Mutating a nanobody against a Hyphomicrobiales fumarate and nitrate reduction regulatory protein

The target is the fumarate and nitrate reduction regulatory protein from Hyphomicrobiales, or possibly one domain of it: MLGTRSVIERLAQFLLNIGELYGDADGERIVVRRTITHGQIASMVGATRQWVTMKLDGFRKSGIISVTRQAIVIEKPDLLQTIVGREFDG

The starting nanobody, numbered sequentially along its chain: EVQLVESGGGLVQAGGSLRLFCAASGFSLSGSYVAWLRQAPGKRREWVALISGTGYTLYADSVKDRFTISRDNAKNTVSLQMNSLKPEDTAIYFCARSLGRRRLLWGQGTQVTVSS

Folding the sequences together gives this model.
């Protein structure tokens, strides 16, 4: 059942997961101070590197994430939740 | 007082078009992120499209190039133009605005039924 998730749902869930495991809260946003390549993300979500690059660029241009040299910042974690299509329990 | 109301759903033949509207009352949609989601019977609610506060748009791959989300700040609405409809697009369509990590403000939904 869950194995039928789309690649964009898996990408959004991946970002939320690294935010939970490695992120530091900064107000409403979550700062993940890790260098993770687009190729590594692609392997983990089952997509091409080019697809990941394009979708992350879309997330960046929309303001959902931002990227610095040393961090991925999840600016709008609740919007990533919308893309995943689930609410967290409790 | 604060609510979103979807409209524009209906029955349409495959290949046809519909335009859905999401109207806000009690607050302004200007500058807000608004998403469209849909839920078919027996399936999970899935994301369809999103428009950012600045007007940048994102689409699920399954609807890209067929659906267009747009904003009309003067009417305090967001719309979803749906072209080249397929039976698999049959679902209840909801618009939503984020209220934070735990909740979305939802409308009640509008039914779209695409016959073959």
């Amino acid at each position: 059942m869950l194995g039928t998730r789309s690649v964009i749902e898996r990408l959004a869930q991946f970002l939320l997961n690294i935010g939970e495991l490695y992120g530091d809260a900064d107000g409403e946003r979550i700062v993940v101070r890790r260098t993770i390549t687009h190729g590594q993300i692609a392997s983990m979500v089952g997509a091409t590197r080019q697809w990941v690059t394009m979708k992350l660029d879309g997330f960046r241009k929309s303001g959902i994430i931002s990227v610095t040299r040393q961090a991925i910042v999840i600016e709008k974690p609740d919007l990533l939740q919308t893309i995943v299509g689930r609410e967290f329990d409790g | 007082e604060v609510q979103l109301v979807e409209s524009g759903g209906g029955l349409v033949q495959a290949g046809g078009s519909l335009r859905l509207f999401c109207a806000a009352s009690g607050f302004s949609l200007s500058g807000s992120y608004v998403a469209w989601l849909r839920q078919a019977p027996g399936k999970r609610r899935e994301w369809v499209a999103l428009i950012s506060g600045t007007g940048y748009t994102l689409y699920a791959d399954s609807v890209k190039d067929r659906f267009t989300i747009s904003r009309d700040n003067a009417k305090n609405t967001v719309s979803l133009q749906m072209n080249s409809l397929k039976p698999e697009d049959t679902a209840i369509y909801f618009c939503a605005r984020s209220l934070g990590r735990r909740r979305l403000l939802w409308g009640q939904g509008t039914q779209v039924t695409v016959s073959s």

All structures and binding effects described here are computed predictions, and none has been measured.

The first mutant is L58Y, in the nanobody's CDR2, and for this binder it is predicted to hinder binding. The original leucine lies against G58, F59 and S62 on a target helix. Glycine and serine leave room for a neighboring side chain, and phenylalanine offers it a nonpolar surface. With tyrosine, the complex cannot be modelled confidently, so there are no new contacts to compare. The ring may be too bulky, or its hydroxyl may lack a partner.

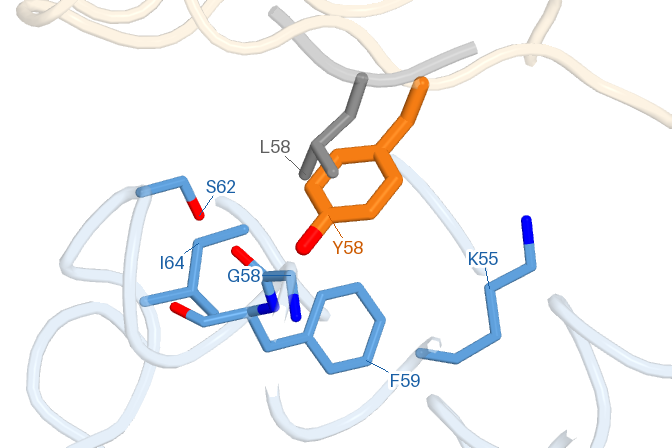
L58Y beside target K55, G58, F59, S62 and I64, with the old side chain in gray, the new one in orange and the target's residues in blue. Here and below, any dashes link polar atoms that lie close in one sampled model; the discussion ignores those that don't recur across predictions.

Next is L58F, which on this prediction would make binding weaker. Phenylalanine is tyrosine without the hydroxyl, yet leucine's contacts with target G58, F59 and S62 again give way to an uncertain placement. The hydroxyl alone therefore cannot explain the tyrosine result. More likely, a large flat ring fits this spot poorly.

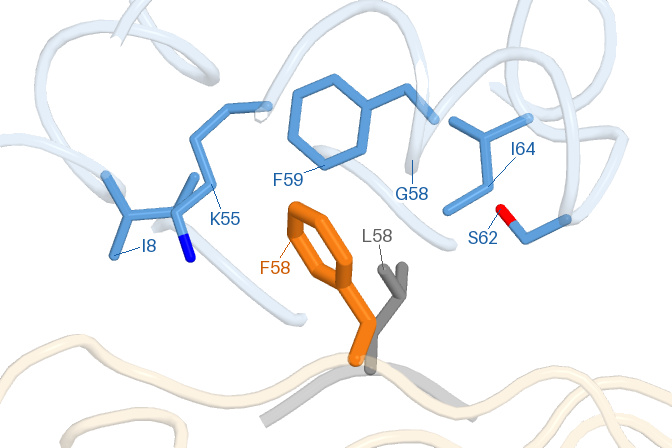
L58F with target I8, K55, G58, F59, S62 and I64.

When L104P is introduced into CDR3 of the starting design, predicted binding declines. The leucine only grazes target T82, but the proline mutant has no dependable binding geometry. Losing so light a contact hardly explains that. Proline restricts the backbone and removes its amide hydrogen, so it may disturb the shape of CDR3.

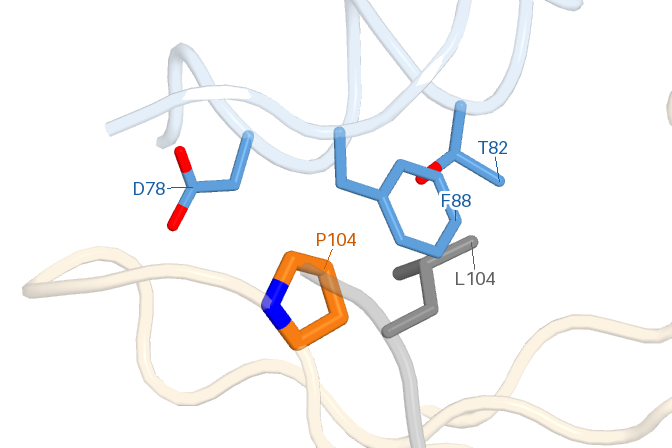
L104P with target D78, T82 and F88.

Back in CDR2, L58V is expected to hinder binding. Valine is nonpolar like leucine, but it is a carbon shorter and branches right next to the backbone. It may not reach the surface that leucine covers on target G58, F59 and S62, though the model is too uncertain to show this. Being hydrophobic is apparently not enough here.

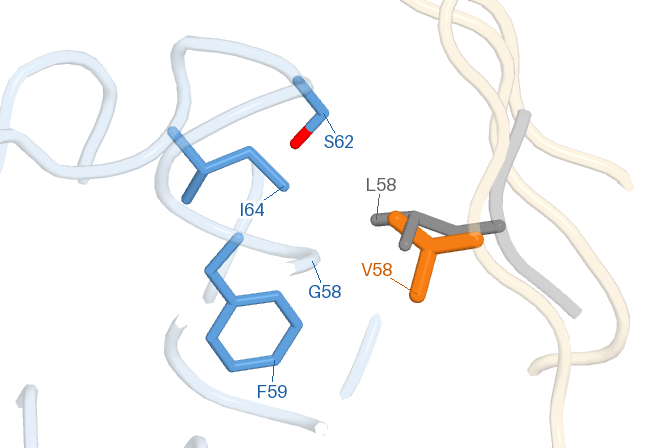
L58V with target G58, F59, S62 and I64.

S52N, also in CDR2, would make binding stronger on this prediction. The nanobody's serine simply rests against target S62. Asparagine keeps that contact and adds a hydrogen bond to the S62 backbone, which the nanobody's Y33 also binds. The amide reaches a little farther than a serine hydroxyl, and the new bond is the likely source of the gain. S52N is carried forward, and this mutant becomes the best design so far.

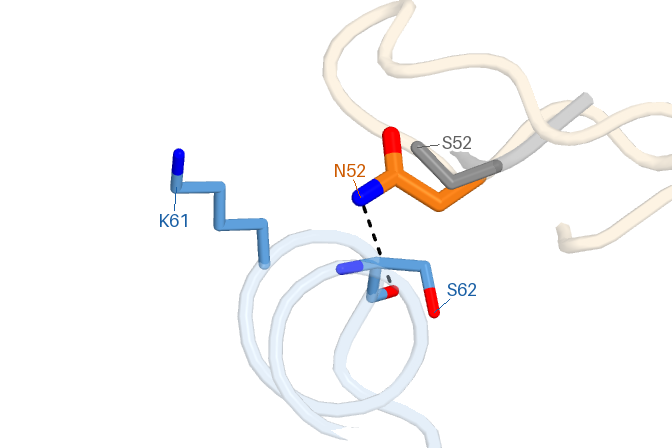
S52N with target K61 and S62.

With R102L added to CDR3 of that design, predicted binding holds roughly steady. The arginine makes only glancing contact with target D78, F88 and D89, and leucine has no consistent contact at all. Two nearby aspartates might seem good partners for an arginine, but it forms no salt bridge with either, which may be why the charge is dispensable here. The mutation is not kept.

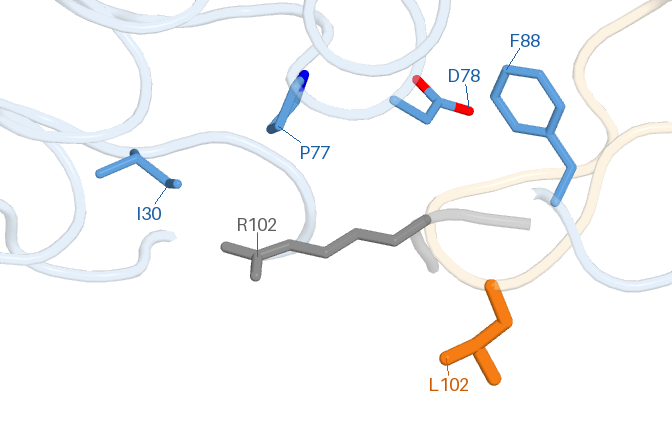
R102L with target I30, P77, D78 and F88.

For the S52N binder, L58T is predicted to hinder binding severely. Leucine's contacts with target G58, F59 and S62 are once more replaced by a complex that cannot be placed reliably. Threonine has valine's short, branched shape with a hydroxyl in place of one methyl, so it plausibly lacks both reach and nonpolar surface. Taken together, the substitutions suggest that this site selects for leucine's particular size and shape.

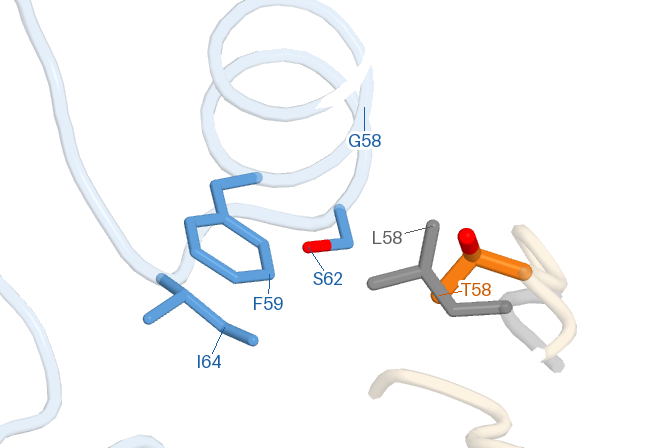
L58T with target G58, F59, S62 and I64.

On this prediction, R101G in CDR3 would make binding much stronger. The arginine only brushes target E28, while glycine sits lightly against E28, K76, P77 and D78. The rest of the interface adjusts too. The nanobody's S98 gains contact with target L79, its L50 moves from target L79 to I64, and its W47 loses contact with target T82.

My reading is that removing a long side chain, and freeing the backbone, lets CDR3 settle closer to the start of the target helix carrying D78 and L79. A charged residue that barely meets its potential partner may cost more in space than it returns in attraction. The best design so far is now S52N/R101G.

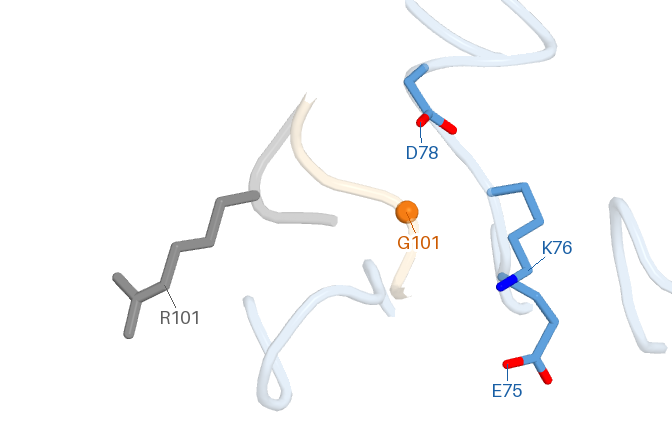
R101G with target E75, K76 and D78, the old binder laid onto the new pose.

When L104F goes into that design, predicted binding declines sharply. By now the leucine sits against target D78 and T82, and phenylalanine touches the same residues. The differences lie elsewhere: the nanobody's S98 loses target L79, its L50 returns to L79, and its W47 picks up target I8 and T82. This partly undoes the rearrangement that came with R101G, so the larger ring may be propping CDR3 away from the helix.

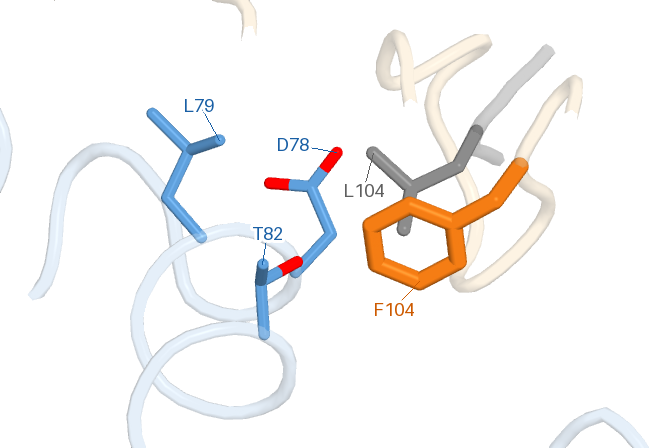
L104F with target D78, L79 and T82.

G101Q is predicted to hinder binding. Glutamine makes firmer contact with target E28 than glycine does, but gives up the light contacts with K76, P77 and D78. The nanobody's L50 switches from target I64 back to L79, its W47 regains target T82, its S98 loses target L79, and its L104 loses target D78. Since neutral glutamine and charged arginine both fare worse than glycine, bulk or backbone freedom probably matters more here than charge.

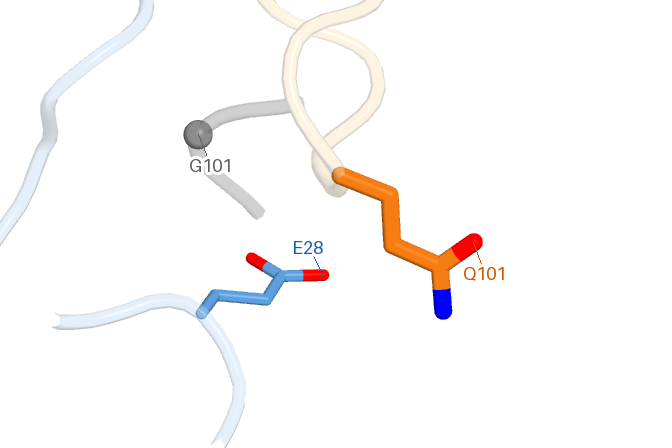
G101Q with target E28, the old binder laid onto the new pose.

S98A, in CDR3, would make binding far weaker according to the model. The serine hydrogen-bonds to target D78 and lies against L79, whereas the alanine mutant yields no trustworthy arrangement of the complex. The only chemical difference is a hydroxyl, a good donor for an aspartate carboxylate. That suggests this small polar contact helps anchor the loop.

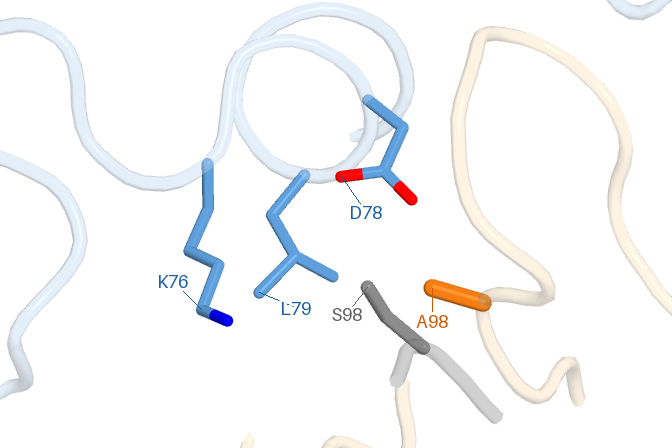
S98A with target K76, D78 and L79.

When Y33H is introduced into CDR1 of the best design so far, predicted binding improves. Tyrosine hydrogen-bonds to the backbone of target S62 and G63, and touches those residues along with K76 and L79. Histidine keeps just the S62 backbone bond and the L79 contact, while over in CDR3 the nanobody's R102 gains a hydrogen bond to the backbone of target E28.

The smaller ring may preserve the interactions that matter while letting the neighboring loop seat better. Evidently, a residue can touch less of the target and still give a better predicted complex. Y33H joins S52N and R101G in the best design so far.

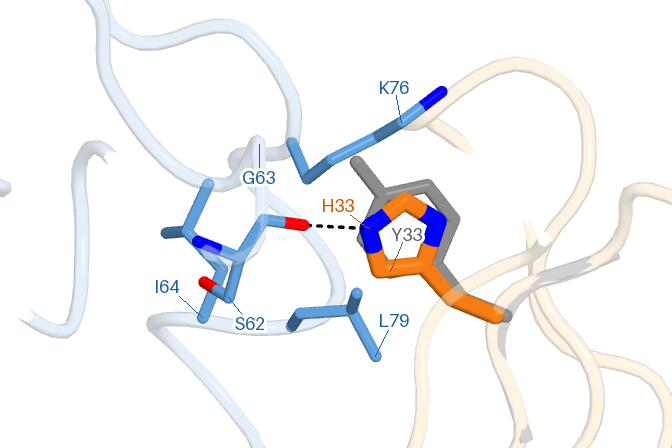
Y33H with target S62, G63, I64, K76 and L79.

For this binder, H33L is predicted to hinder binding greatly. Leucine touches target K76 and L79, but its side chain cannot form histidine's hydrogen bond to the S62 backbone. The nanobody's L58 also loses target S62, and its S98 loses both the D78 bond and the L79 contact. New contacts from nanobody W47 to target I8 and from nanobody W106 to target T82 do not compensate. Tyrosine and histidine both bond to S62, so a ring with a hydrogen-bonding group seems to be what this position needs.

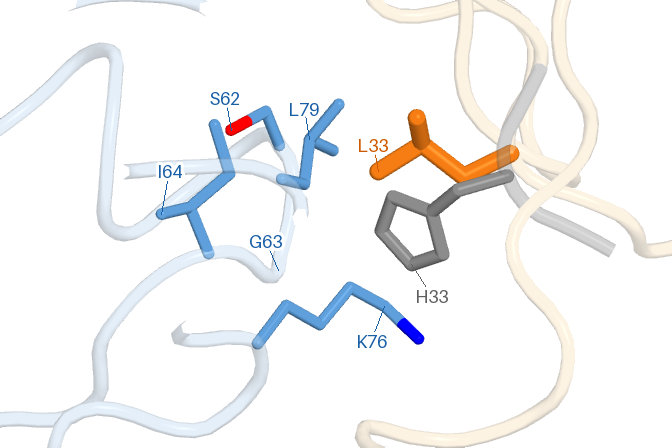
H33L with target S62, G63, I64, K76 and L79.

L104F, now tried with H33 present, would make binding weaker on this prediction. Leucine lies against target D78, but phenylalanine only skims T82, and the nanobody shifts on the target. Its S98 loses target L79 and its R102 loses the bond to target E28. A backbone-to-backbone hydrogen bond between nanobody G101 and target D78, present in the best design so far, also disappears. In both backgrounds, the ring appears to interfere with the close fit of CDR3.

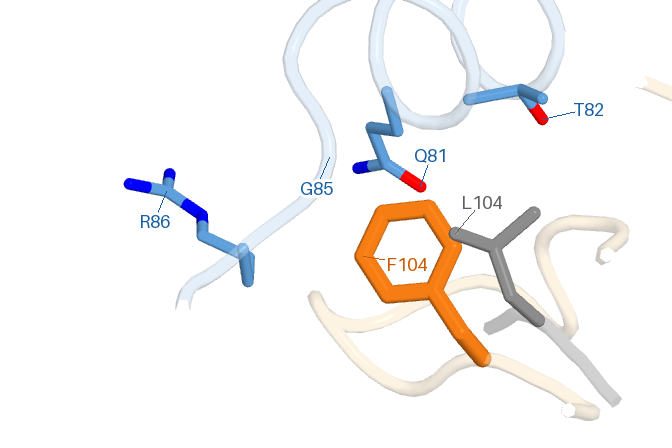
L104F with target Q81, T82, G85 and R86, the old binder laid onto the new pose.

When Y56Q is introduced into CDR2, predicted binding declines. Tyrosine spreads across target G58, K61 and S62, while glutamine holds on to K61 alone. The nanobody's L58 also loses target S62, although its H33 gains target K76 and its W47 gains target I8. A broad ring can lie flat over a helix at a glycine and along the aliphatic part of a lysine, and a narrow, flexible amide probably covers that surface less well.

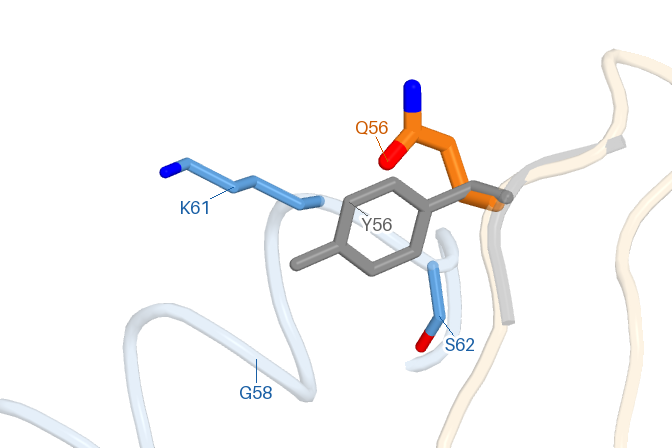
Y56Q with target G58, K61 and S62.

S98N is expected to hinder binding badly. Asparagine still touches target D78, but serine's hydrogen bond to it and its contact with L79 are gone, and the nanobody changes position. The bonds from nanobody G101 to target D78 and from nanobody R102 to target E28 break, and nanobody L58 leaves target S62. Meanwhile, the nanobody's W47 gains target I8 and its L50 gains target L79. Alongside S98A, this suggests that the site needs a donor with serine's short reach, so the swap that suits position 52 does not transfer here.

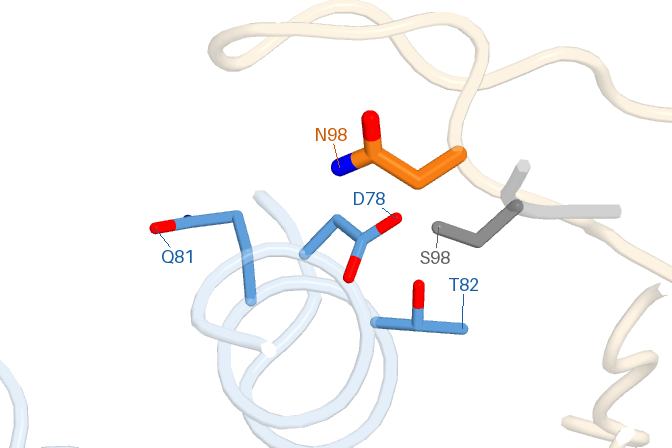
S98N with target D78, Q81 and T82, the old binder laid onto the new pose.

On this prediction, N52R would make binding much weaker. Asparagine sits against target S62 and bonds to its backbone, but the arginine mutant cannot be positioned with any confidence. Arginine can donate hydrogen bonds too, so its length or its charge, close to target K61, is the more likely problem.

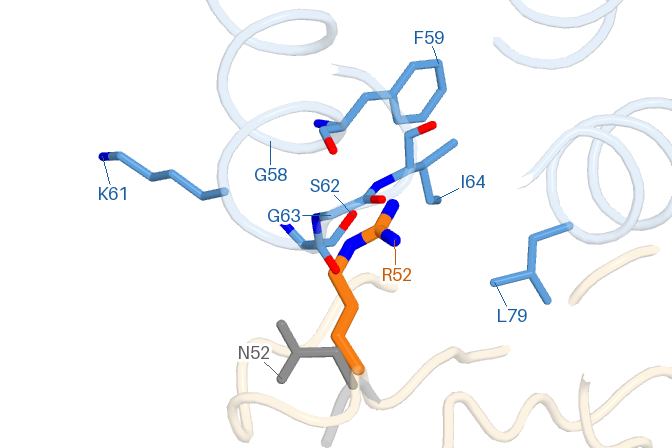
N52R with target G58, F59, K61, S62, G63, I64 and L79, the mutant laid onto the earlier design's pose.

The best design overall is Y33H/S52N/R101G. It is predicted to bind far better than the starting nanobody, and its modelled interface is moderately confident.

Its sequence is: EVQLVESGGGLVQAGGSLRLFCAASGFSLSGSHVAWLRQAPGKRREWVALINGTGYTLYADSVKDRFTISRDNAKNTVSLQMNSLKPEDTAIYFCARSLGGRRLLWGQGTQVTVSS

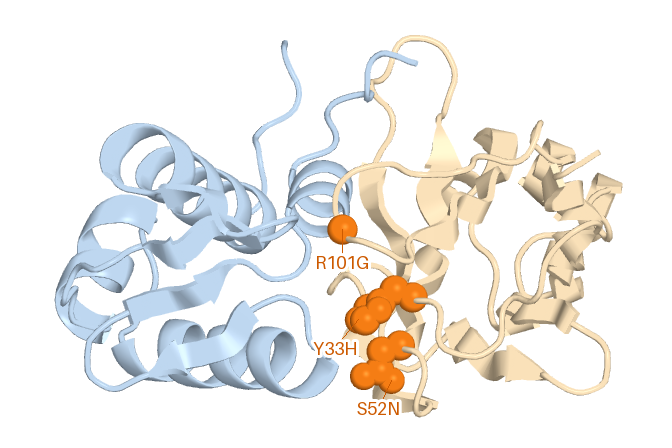
The whole final complex, with the target in pale blue, the nanobody in pale orange and the side chains that differ from the start as orange spheres.

The predictions favor a binder that fits closely at two places on this target. Around target S62, they favor compact hydrogen-bond donors aimed at the backbone, supplied by nanobody H33 and N52. Next to these, the helix surface formed by target G58, F59, K61 and S62 is best covered by leucine at nanobody position 58 and tyrosine at 56. Around target D78 and L79, they favor serine at nanobody position 98 to bond to the aspartate, glycine at 101 to let the backbone approach, and leucine at 104.

The framework also contributes in the model, with nanobody L37 against target T82, W47 against target T82 and I83, and salt bridges from nanobody R44 to target E9 and from nanobody D61 to target K55. None of those positions is mutated here, so their importance is untested.

On the nanobody, the predictions argue against aromatic or short, branched residues at 58, leucine at 33, arginine at 52, glutamine at 56, alanine or asparagine at 98, long side chains at 101, and proline or phenylalanine at 104. Above all, they favor keeping the hydrogen bonds to target S62 and D78, even when a mutation offers extra nonpolar contact elsewhere.